# A nanobody against an Exiguobacterium DUF3006 protein

The target, a DUF3006 domain-containing protein from Exiguobacterium, possibly one domain of it: MVTFTGYIVELEPTRMRVAPNLDANPFDGIVFHWEEPLREDETPLAVGQQVRVEHDEKMTRSLPPQATAHRIDVL

The starting nanobody (VHH): QVQLVESGGGLVQAGGSLRLSCAASRSITPPLVMGWYRQAPGKQRELVADIWVNGLEIYADSVKGRFTIARDNAKNTAYLQMNSLKPEDTAVYYCNASLDEDPENELWGQGTQVTVSS

The predicted pose of the binder on its target:
């Protein structure tokens, strides 16, 4: 079990890029993917929010790395 | 051929600290990812911490706040500072490096024993 805390800098329906700082270059952070429905009865995600993401240890060998999210909490 | 040379393990009392080092045996292009995995007797090998070439740090939840990973790309070396050690941290710690996008371009150290007594 691994968690990563950062800011949403890019957002799509079932993927997002989360980086340590809002002033991130395109290679910063982690790209998270998930399958719907992951977020039940929760406030919609938005760029600029700080989130804590629970994800798999395995990530792709890329920059940014990619991982599967299992839980997303808006902080 | 490049080898990962690990050092810094040993026996320490609970609450103590150790610092692990992992260095490539010769100068190489900085690996995409360097880090540590650990394996306790009868358990599967698990991630402890990774540090990516762009500075991204990943920690297992069980060590977050106690362990700190760093790397020095000029020396091809990674460091794991382990604080507030617990008996549950007892394991063989293996250094790992993923050189690039190809999953086969991977190096493992021989492992170093960390033993935390109560």
């Amino acid at each position: 079990m691994v968690t990563f805390t950062g800011y949403i800098v890019e957002l799509e329906p079932t993927r997002m890029r989360v980086a340590p700082n809002l002033d991130a270059n395109p290679f910063d952070g982690i790209v998270f993917h998930w399958e719907e429905p992951l977020r039940e009865d929760e406030t919609p995600l938005a760029v600029g929010q700080q989130v804590r993401v629970e994800h798999d240890e395995k990530m792709t060998r890329s920059l940014p790395p990619q991982a599967t999210a299992h839980r997303i909490d808006v902080l | 051929q490049v080898q990962l040379v690990e050092s810094g393990g040993g026996l320490v009392q609970a609450g103590g600290s150790l610092r692990l080092s992992c260095a490539a045996s010769r100068s190489i292009t900085p690996p995409l990812v360097m880090g540590w995995y650990r394996q306790a007797p009868g358990k599967q090998r698990e991630l402890v911490a990774d540090i990516w070439v762009n500075g991204l740090e990943i920690y297992a939840d069980s060590v977050k706040g106690r362990f700190t990973i760093a790397r020095d790309n000029a020396k091809n070396t990674a460091y794991l500072q382990m604080n507030s050690l617990k008996p549950e941290d007892t394991a063989v710690y293996y250094c790992n490096a993923s050189l690039d996008e190809d999953p086969e371009n991977e190096l493992w150290g021989q492992g170093t024993q960390v033993t935390v007594s109560s």

The site combines strands with loops. The target's Arg61 meets binder Leu32, Trp52, Ser98 and Glu106. The binder's CDR2 covers a largely hydrophobic patch of target Phe4, Ile30, Met59, Leu63 and Pro65, while its framework reaches target Val2, Thr3 and Glu57. Nanobody numbering is sequential, not an antibody scheme.

All structures and outcomes here are computed, not measured. Each step mutates the best design so far, called the template, and is compared with it.

## 1. Leu32 to Trp and Ser98 to Asp

Binder Leu32, in CDR1, rests against target Arg61 and Leu63, and Ser98, in CDR3, hydrogen-bonds to that arginine. Changing them to Trp and Asp is disfavored by the calculation. No reliable binding arrangement emerges. Aspartate could in principle pair with arginine, but its charge or the tryptophan's bulk may not fit here.

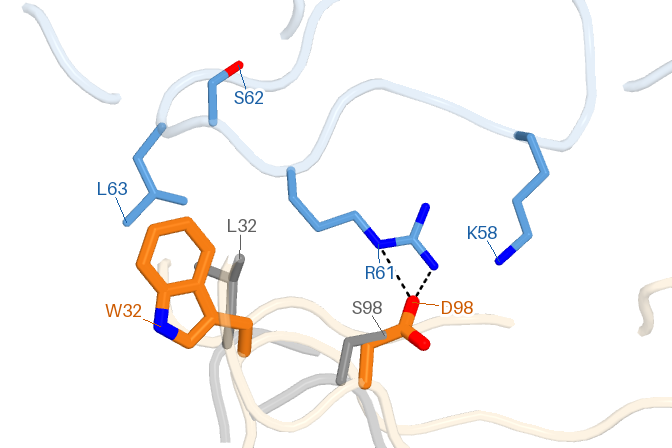
Leu32 to Trp and Ser98 to Asp, with old side chains gray, new ones orange, and target Lys58, Arg61, Ser62 and Leu63 blue. Here and below, any dashes link polar atoms that lie close in one sampled model; the text counts only contacts that most of the models share.

## 2. Leu56 to Met

Leu56 in CDR2, which contacts target Phe4, Ile30 and Pro65, becomes Met. The variant is predicted to bind more weakly and is dropped. Methionine keeps the last two contacts but trades Phe4 for Gly29, suggesting that branched leucine fills this patch better. Target Arg61 also changes partners, leaving binder Trp52 and Glu106 for Val33, Tyr37 and Asp50.

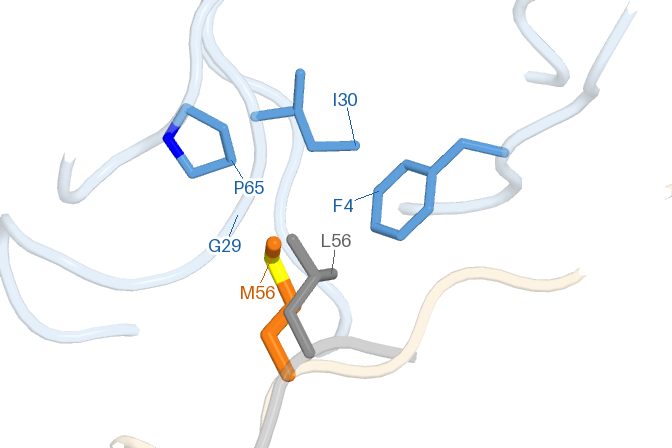
Leu56 to Met, with target Phe4, Gly29, Ile30 and Pro65.

## 3. Thr29 to Glu

This mutation puts Glu in place of CDR1's Thr29, which has no consistent contact with the target. The calculation is essentially indifferent, and the template stays. Glutamate finds no lasting partner either, probably because it is too far from the interface.

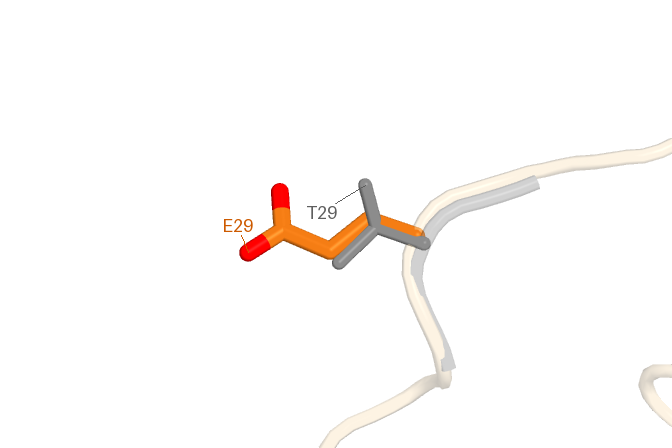
Thr29 to Glu, with no target residue near enough to draw.

## 4. Leu32 to Gln and Ile58 to Phe

Leu32, against target Arg61 and Leu63, becomes Gln, while CDR2's Ile58, against target Met59, becomes Phe. The pair is strongly disfavored by the calculation, and the complex cannot be modelled with confidence. A polar amide may suit the first contact poorly, or a ring may crowd the second.

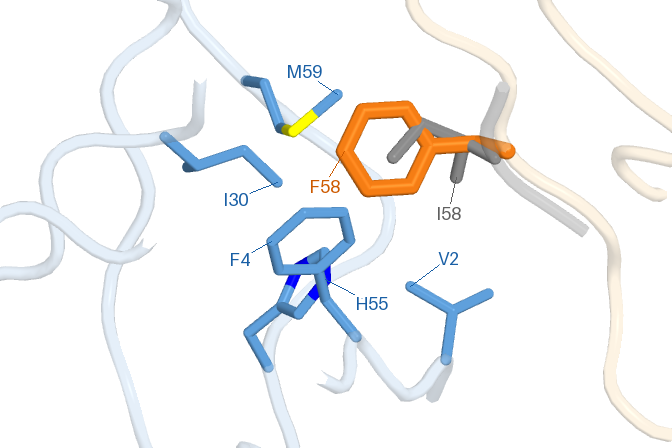
Ile58 to Phe, with target Val2, Phe4, Ile30, His55 and Met59.

## 5. Trp52 to Ile and Asp102 to Pro

CDR2's Trp52 spans target Met59, Arg61 and Pro65, whereas CDR3's Asp102 only grazes Arg61. With Ile and Pro in their places, predicted binding is much weaker and the nanobody has no dependable placement. Losing the broad indole surface is a plausible cause, though proline could also distort CDR3.

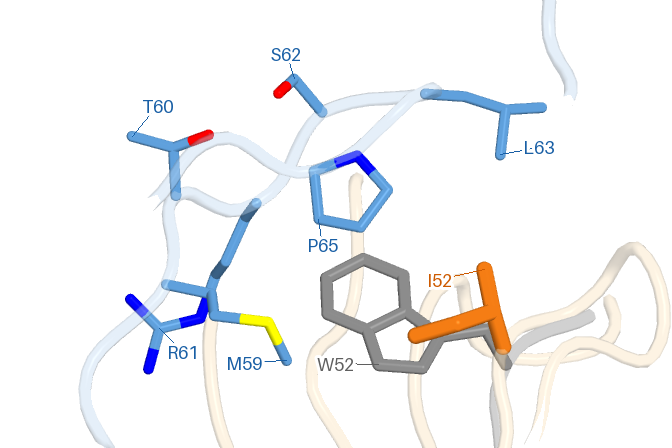
Trp52 to Ile, beside target residues 59 to 63 and Pro65.

## 6. Pro103 to Tyr

Pro103 in CDR3, at the fringe of target Arg61, changes to Tyr. Predicted binding is about the same, so the mutation is not kept. The tyrosine also only brushes Arg61, apparently burying little surface in this template.

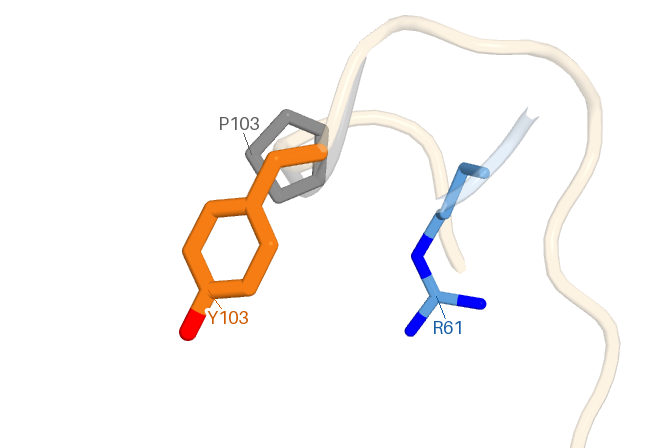
Pro103 to Tyr, near target Arg61.

## 7. Val53 to Ile

Val53 in CDR2 lightly touches target Leu63 and gains one carbon as Ile. The calculation shows no real preference, leaving the starting design as the template. The contact remains marginal, so the extra carbon probably has little to press against.

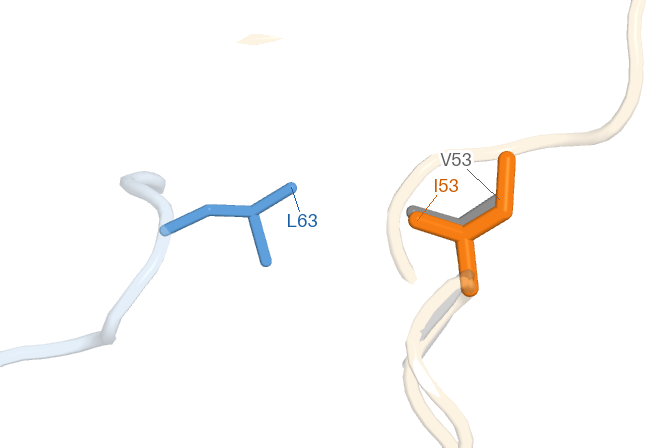
Val53 to Ile, near target Leu63.

## 8. Trp52 to Leu and Pro103 to Trp

Leu replaces Trp52, the cover for target Met59, Arg61 and Pro65, and Trp replaces Pro103, at the edge of Arg61. This design is predicted to bind far more weakly and yields no trustworthy complex. Both aliphatic replacements of Trp52 have now fared badly, which suggests a need for its large flat ring, although each came with a second mutation.

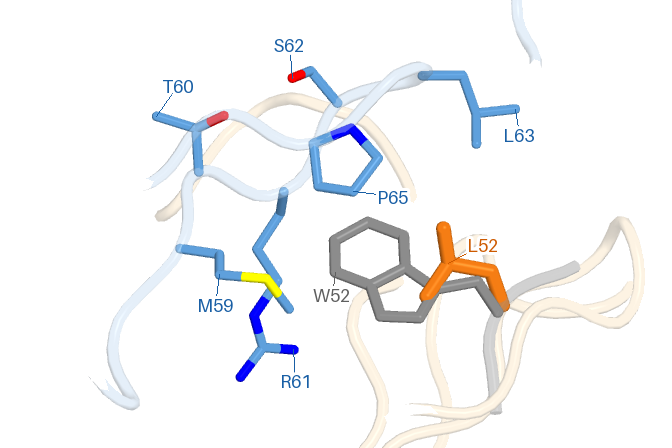
Trp52 to Leu, beside target residues 59 to 63 and Pro65.

## 9. Val53 to Ile and Glu106 to Arg

Val53, just reaching target Leu63, again becomes Ile, and CDR3's Glu106, salt-bridged to target Arg61, becomes Arg. The combination is favored by the calculation and becomes the template.

Ile53 still makes little contact and was neutral alone, pointing to Arg106 as the likelier cause. Yet Arg106 puts a positive charge near target Arg61, and binder Glu46 now approaches the like-charged target Glu57. Binder Asp50 takes over the salt bridge to Arg61, but that also happened in step 2, so the contacts do not fully explain the gain.

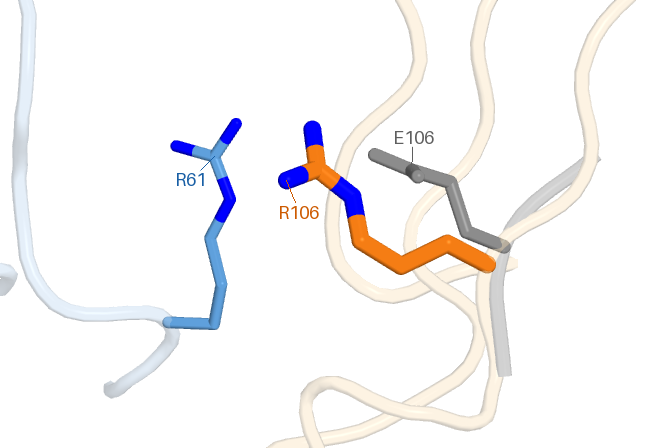
Glu106 to Arg, beside target Arg61.

## 10. Ile58 to Ser and Ser98 to Ala

Ile58, now touching target Phe4 and Met59, becomes Ser, and Ser98, hydrogen-bonded to target Arg61, becomes Ala. The calculation strongly disfavors the result and settles on no convincing binding mode. One mutation removes hydrophobic surface and the other a hydrogen-bonding hydroxyl, and either loss could be responsible.

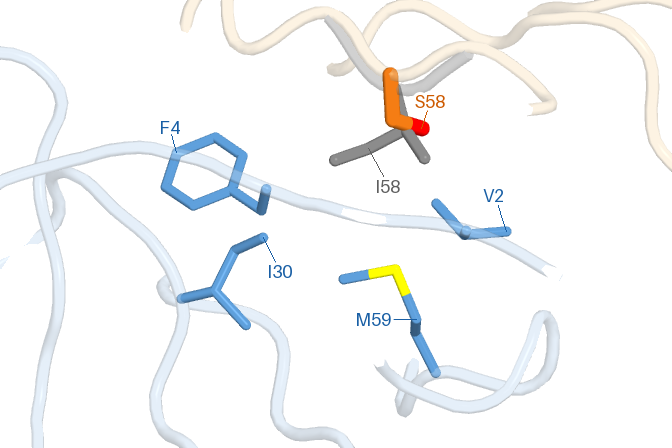
Ile58 to Ser, overlaid on the template's pose, with target Val2, Phe4, Ile30 and Met59.

## 11. Leu32 to Ile and Pro103 to Tyr

Leu32, against target Arg61 and Leu63, changes to Ile, and Pro103, now without a steady contact, changes to Tyr. The design is predicted to bind more tightly, and both mutations carry forward.

Ile32 retains only Arg61, while Tyr103 lies against target Lys58 and Arg61. Binder Asp50 loses its salt bridge, and binder Glu46 leaves target Glu57. Aromatic rings pair well with long cationic side chains, so tyrosine may contribute here as it did not in step 6, but the two mutations cannot be separated.

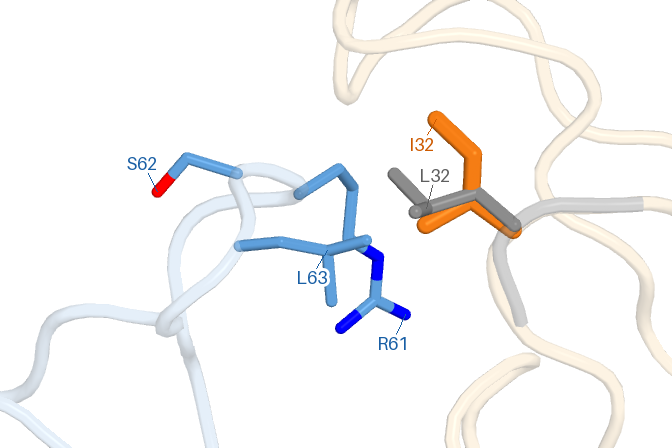
Leu32 to Ile, with target Arg61, Ser62 and Leu63.

## 12. Glu101 to Asp

In CDR3, Glu101 leans on target Arg61 and Ser62. Shortening it to Asp preserves the charge and is favored by the calculation, giving a new template. Asp101 only skims Arg61, and binder Trp52 also loses its contact with that arginine. These lost contacts offer no clear explanation for the improvement.

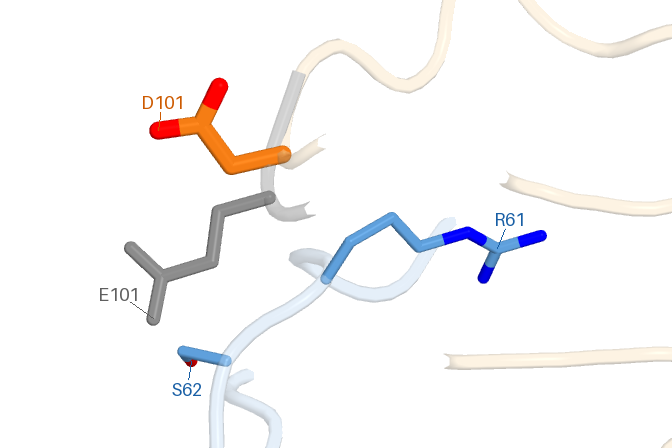
Glu101 to Asp, with target Arg61 and Ser62.

## 13. Tyr103 to Gln

Tyr103, lying along target Lys58 and Arg61, becomes Gln. Predicted binding weakens sharply, so tyrosine stays. Glutamine gives up both contacts for a hydrogen bond to the backbone of target Met59, and binder Ile32 picks up target Leu63. Neither seems to make up for the ring's packing.

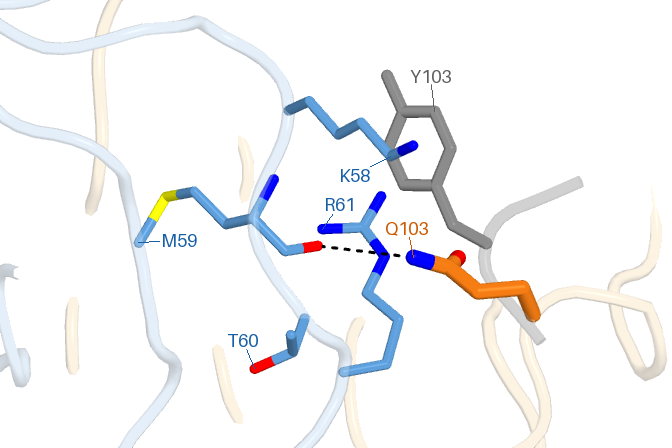
Tyr103 to Gln, with target Lys58, Met59, Thr60 and Arg61.

## 14. Ser98 to Thr

Ser98 both touches and hydrogen-bonds to target Arg61, and here it alone changes, to Thr. The calculation disfavors this heavily, leaving the nanobody's position uncertain. Since threonine keeps a hydroxyl, its added methyl may crowd the site or turn that hydroxyl away. A need for both small size and a hydroxyl would also fit the Asp and Ala variants.

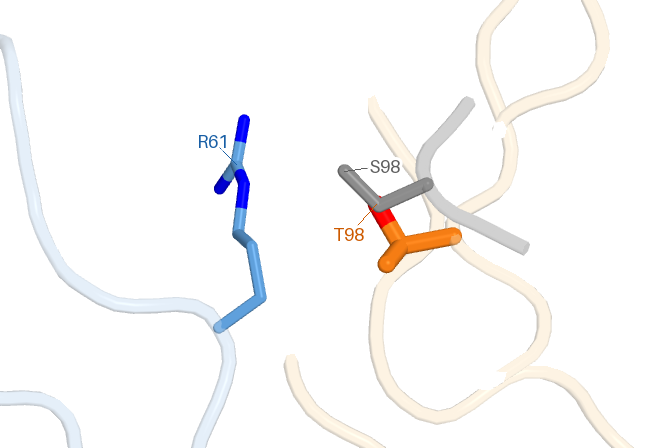
Ser98 to Thr, beside target Arg61.

## 15. Val33 to Phe and Ser98 to Arg

CDR1's Val33 and CDR3's Ser98 both contact target Arg61 in the template. They become Phe and Arg, respectively, and the variant is predicted to bind much more weakly. With no credible complex to inspect, crowding from either larger side chain, or repulsion between the arginines, is only a likely explanation.

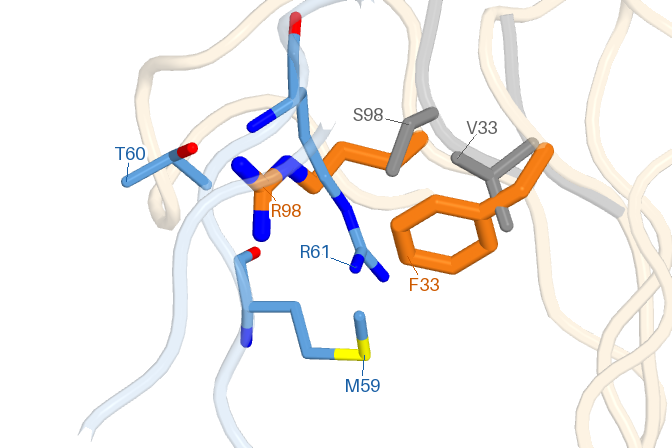
Val33 to Phe and Ser98 to Arg, overlaid on the template's pose, with target Met59, Thr60 and Arg61.

## 16. Ser98 to Thr and Tyr103 to Phe

Ser98, the hydrogen-bond partner of target Arg61, becomes Thr, while Tyr103, against target Lys58 and Arg61, becomes Phe. The pair is strongly disfavored, and the calculation again finds no reliable arrangement. Thr98 did this alone, so the step cannot show whether the tyrosine's hydroxyl matters.

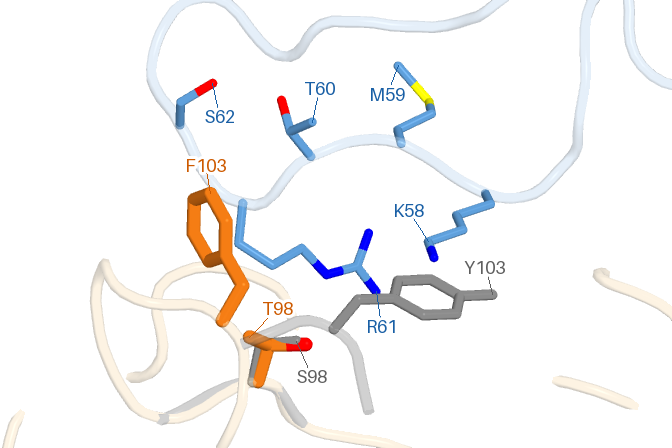
Ser98 to Thr and Tyr103 to Phe, overlaid on the template's pose, with target residues 58 to 62.

## 17. Ile32 to Leu and Ile58 to Val

Ile32, by now barely reaching target Arg61, returns to Leu, and Ile58, against target Phe4 and Met59, shrinks to Val. Tighter binding is predicted, and this design becomes the template. Leu32 regains both Arg61 and Leu63, while Val58 keeps only Met59. The restored leucine contacts may help, or valine may fit more comfortably, as neither mutation is tested alone.

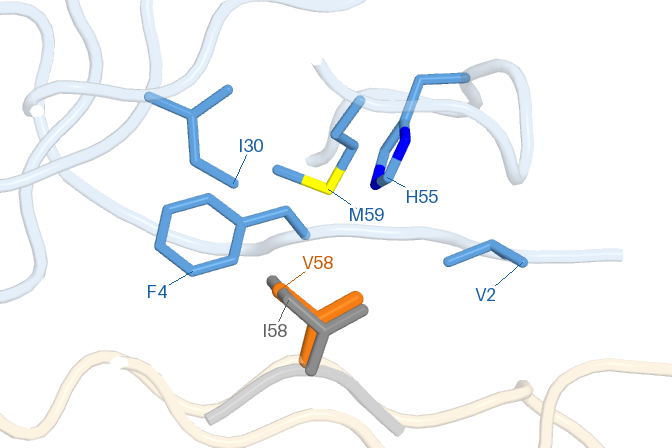
Ile58 to Val, with target Val2, Phe4, Ile30, His55 and Met59.

## 18. Tyr103 to Trp

Tyr103, still against target Lys58 and Arg61, is enlarged to Trp. The calculation disfavors it by a wide margin, and the template is retained. Tryptophan keeps both contacts and binder Leu32 gains target Ser62, but binder Glu104 loses its salt bridge to target Lys58. The larger ring may disturb that pairing, so aromatic character alone seems insufficient.

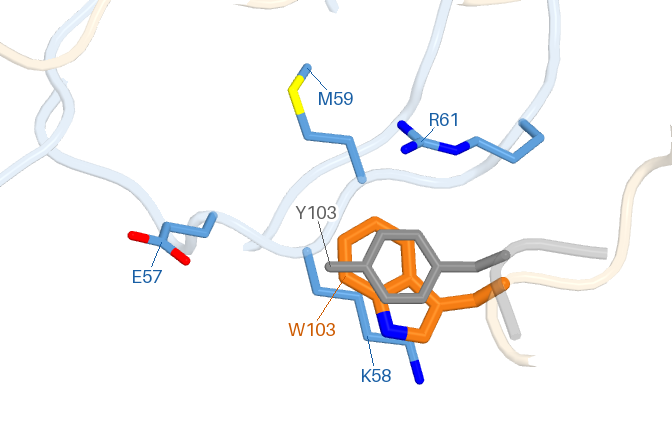
Tyr103 to Trp, with target Glu57, Lys58, Met59 and Arg61.

## What the target wants from a binder

The best design overall comes from step 17: QVQLVESGGGLVQAGGSLRLSCAASRSITPPLVMGWYRQAPGKQRELVADIWINGLEVYADSVKGRFTIARDNAKNTAYLQMNSLKPEDTAVYYCNASLDDDYENRLWGQGTQVTVSS

It carries Val53 to Ile, Ile58 to Val, Glu101 to Asp, Pro103 to Tyr and Glu106 to Arg. Its interface is modelled confidently, and it is predicted to bind much more tightly than the start.

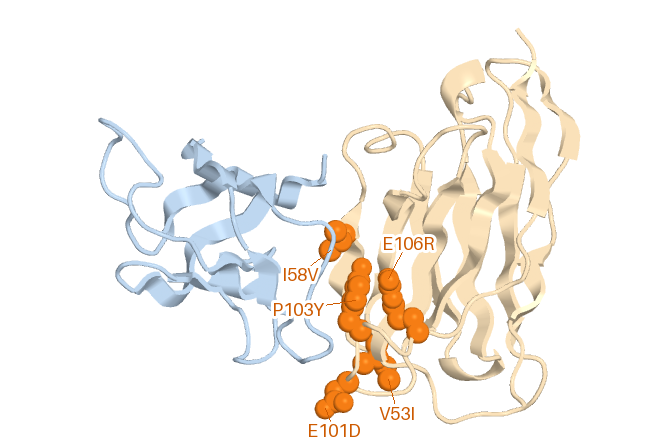
The final complex, with the target pale blue, the binder pale orange and side chains that differ from the start as orange spheres.

Around target Arg61, the predictions favor a small hydrogen-bonding Ser98, flanked by aliphatic Leu32 and Val33. Tyr103 covers both Arg61 and target Lys58, which pairs with binder Glu104. The shorter Asp101 is preferred, and Arg106 is accommodated despite its charge, so an acidic partner at that position appears unnecessary.

On the hydrophobic patch, the predictions favor Trp52 over target Met59, Leu63 and Pro65, Leu56 against target Phe4, Ile30 and Pro65, and a compact branched residue at binder position 58. Other contacts persist but are untested by mutation: binder Asn54 hydrogen-bonds to the backbone of target Phe27, Leu47 holds target Glu57, and binder Asp61 and Lys64 bond to target Thr3, with Asp61 also reaching target Met1 and Val2.

Single mutations argue against Thr98, Met56, and Gln or Trp at 103. With less certainty, paired mutations argue against other replacements of Ser98, aliphatic residues at 52, Trp or Gln at 32, Phe at 33, and Phe or Ser at binder position 58.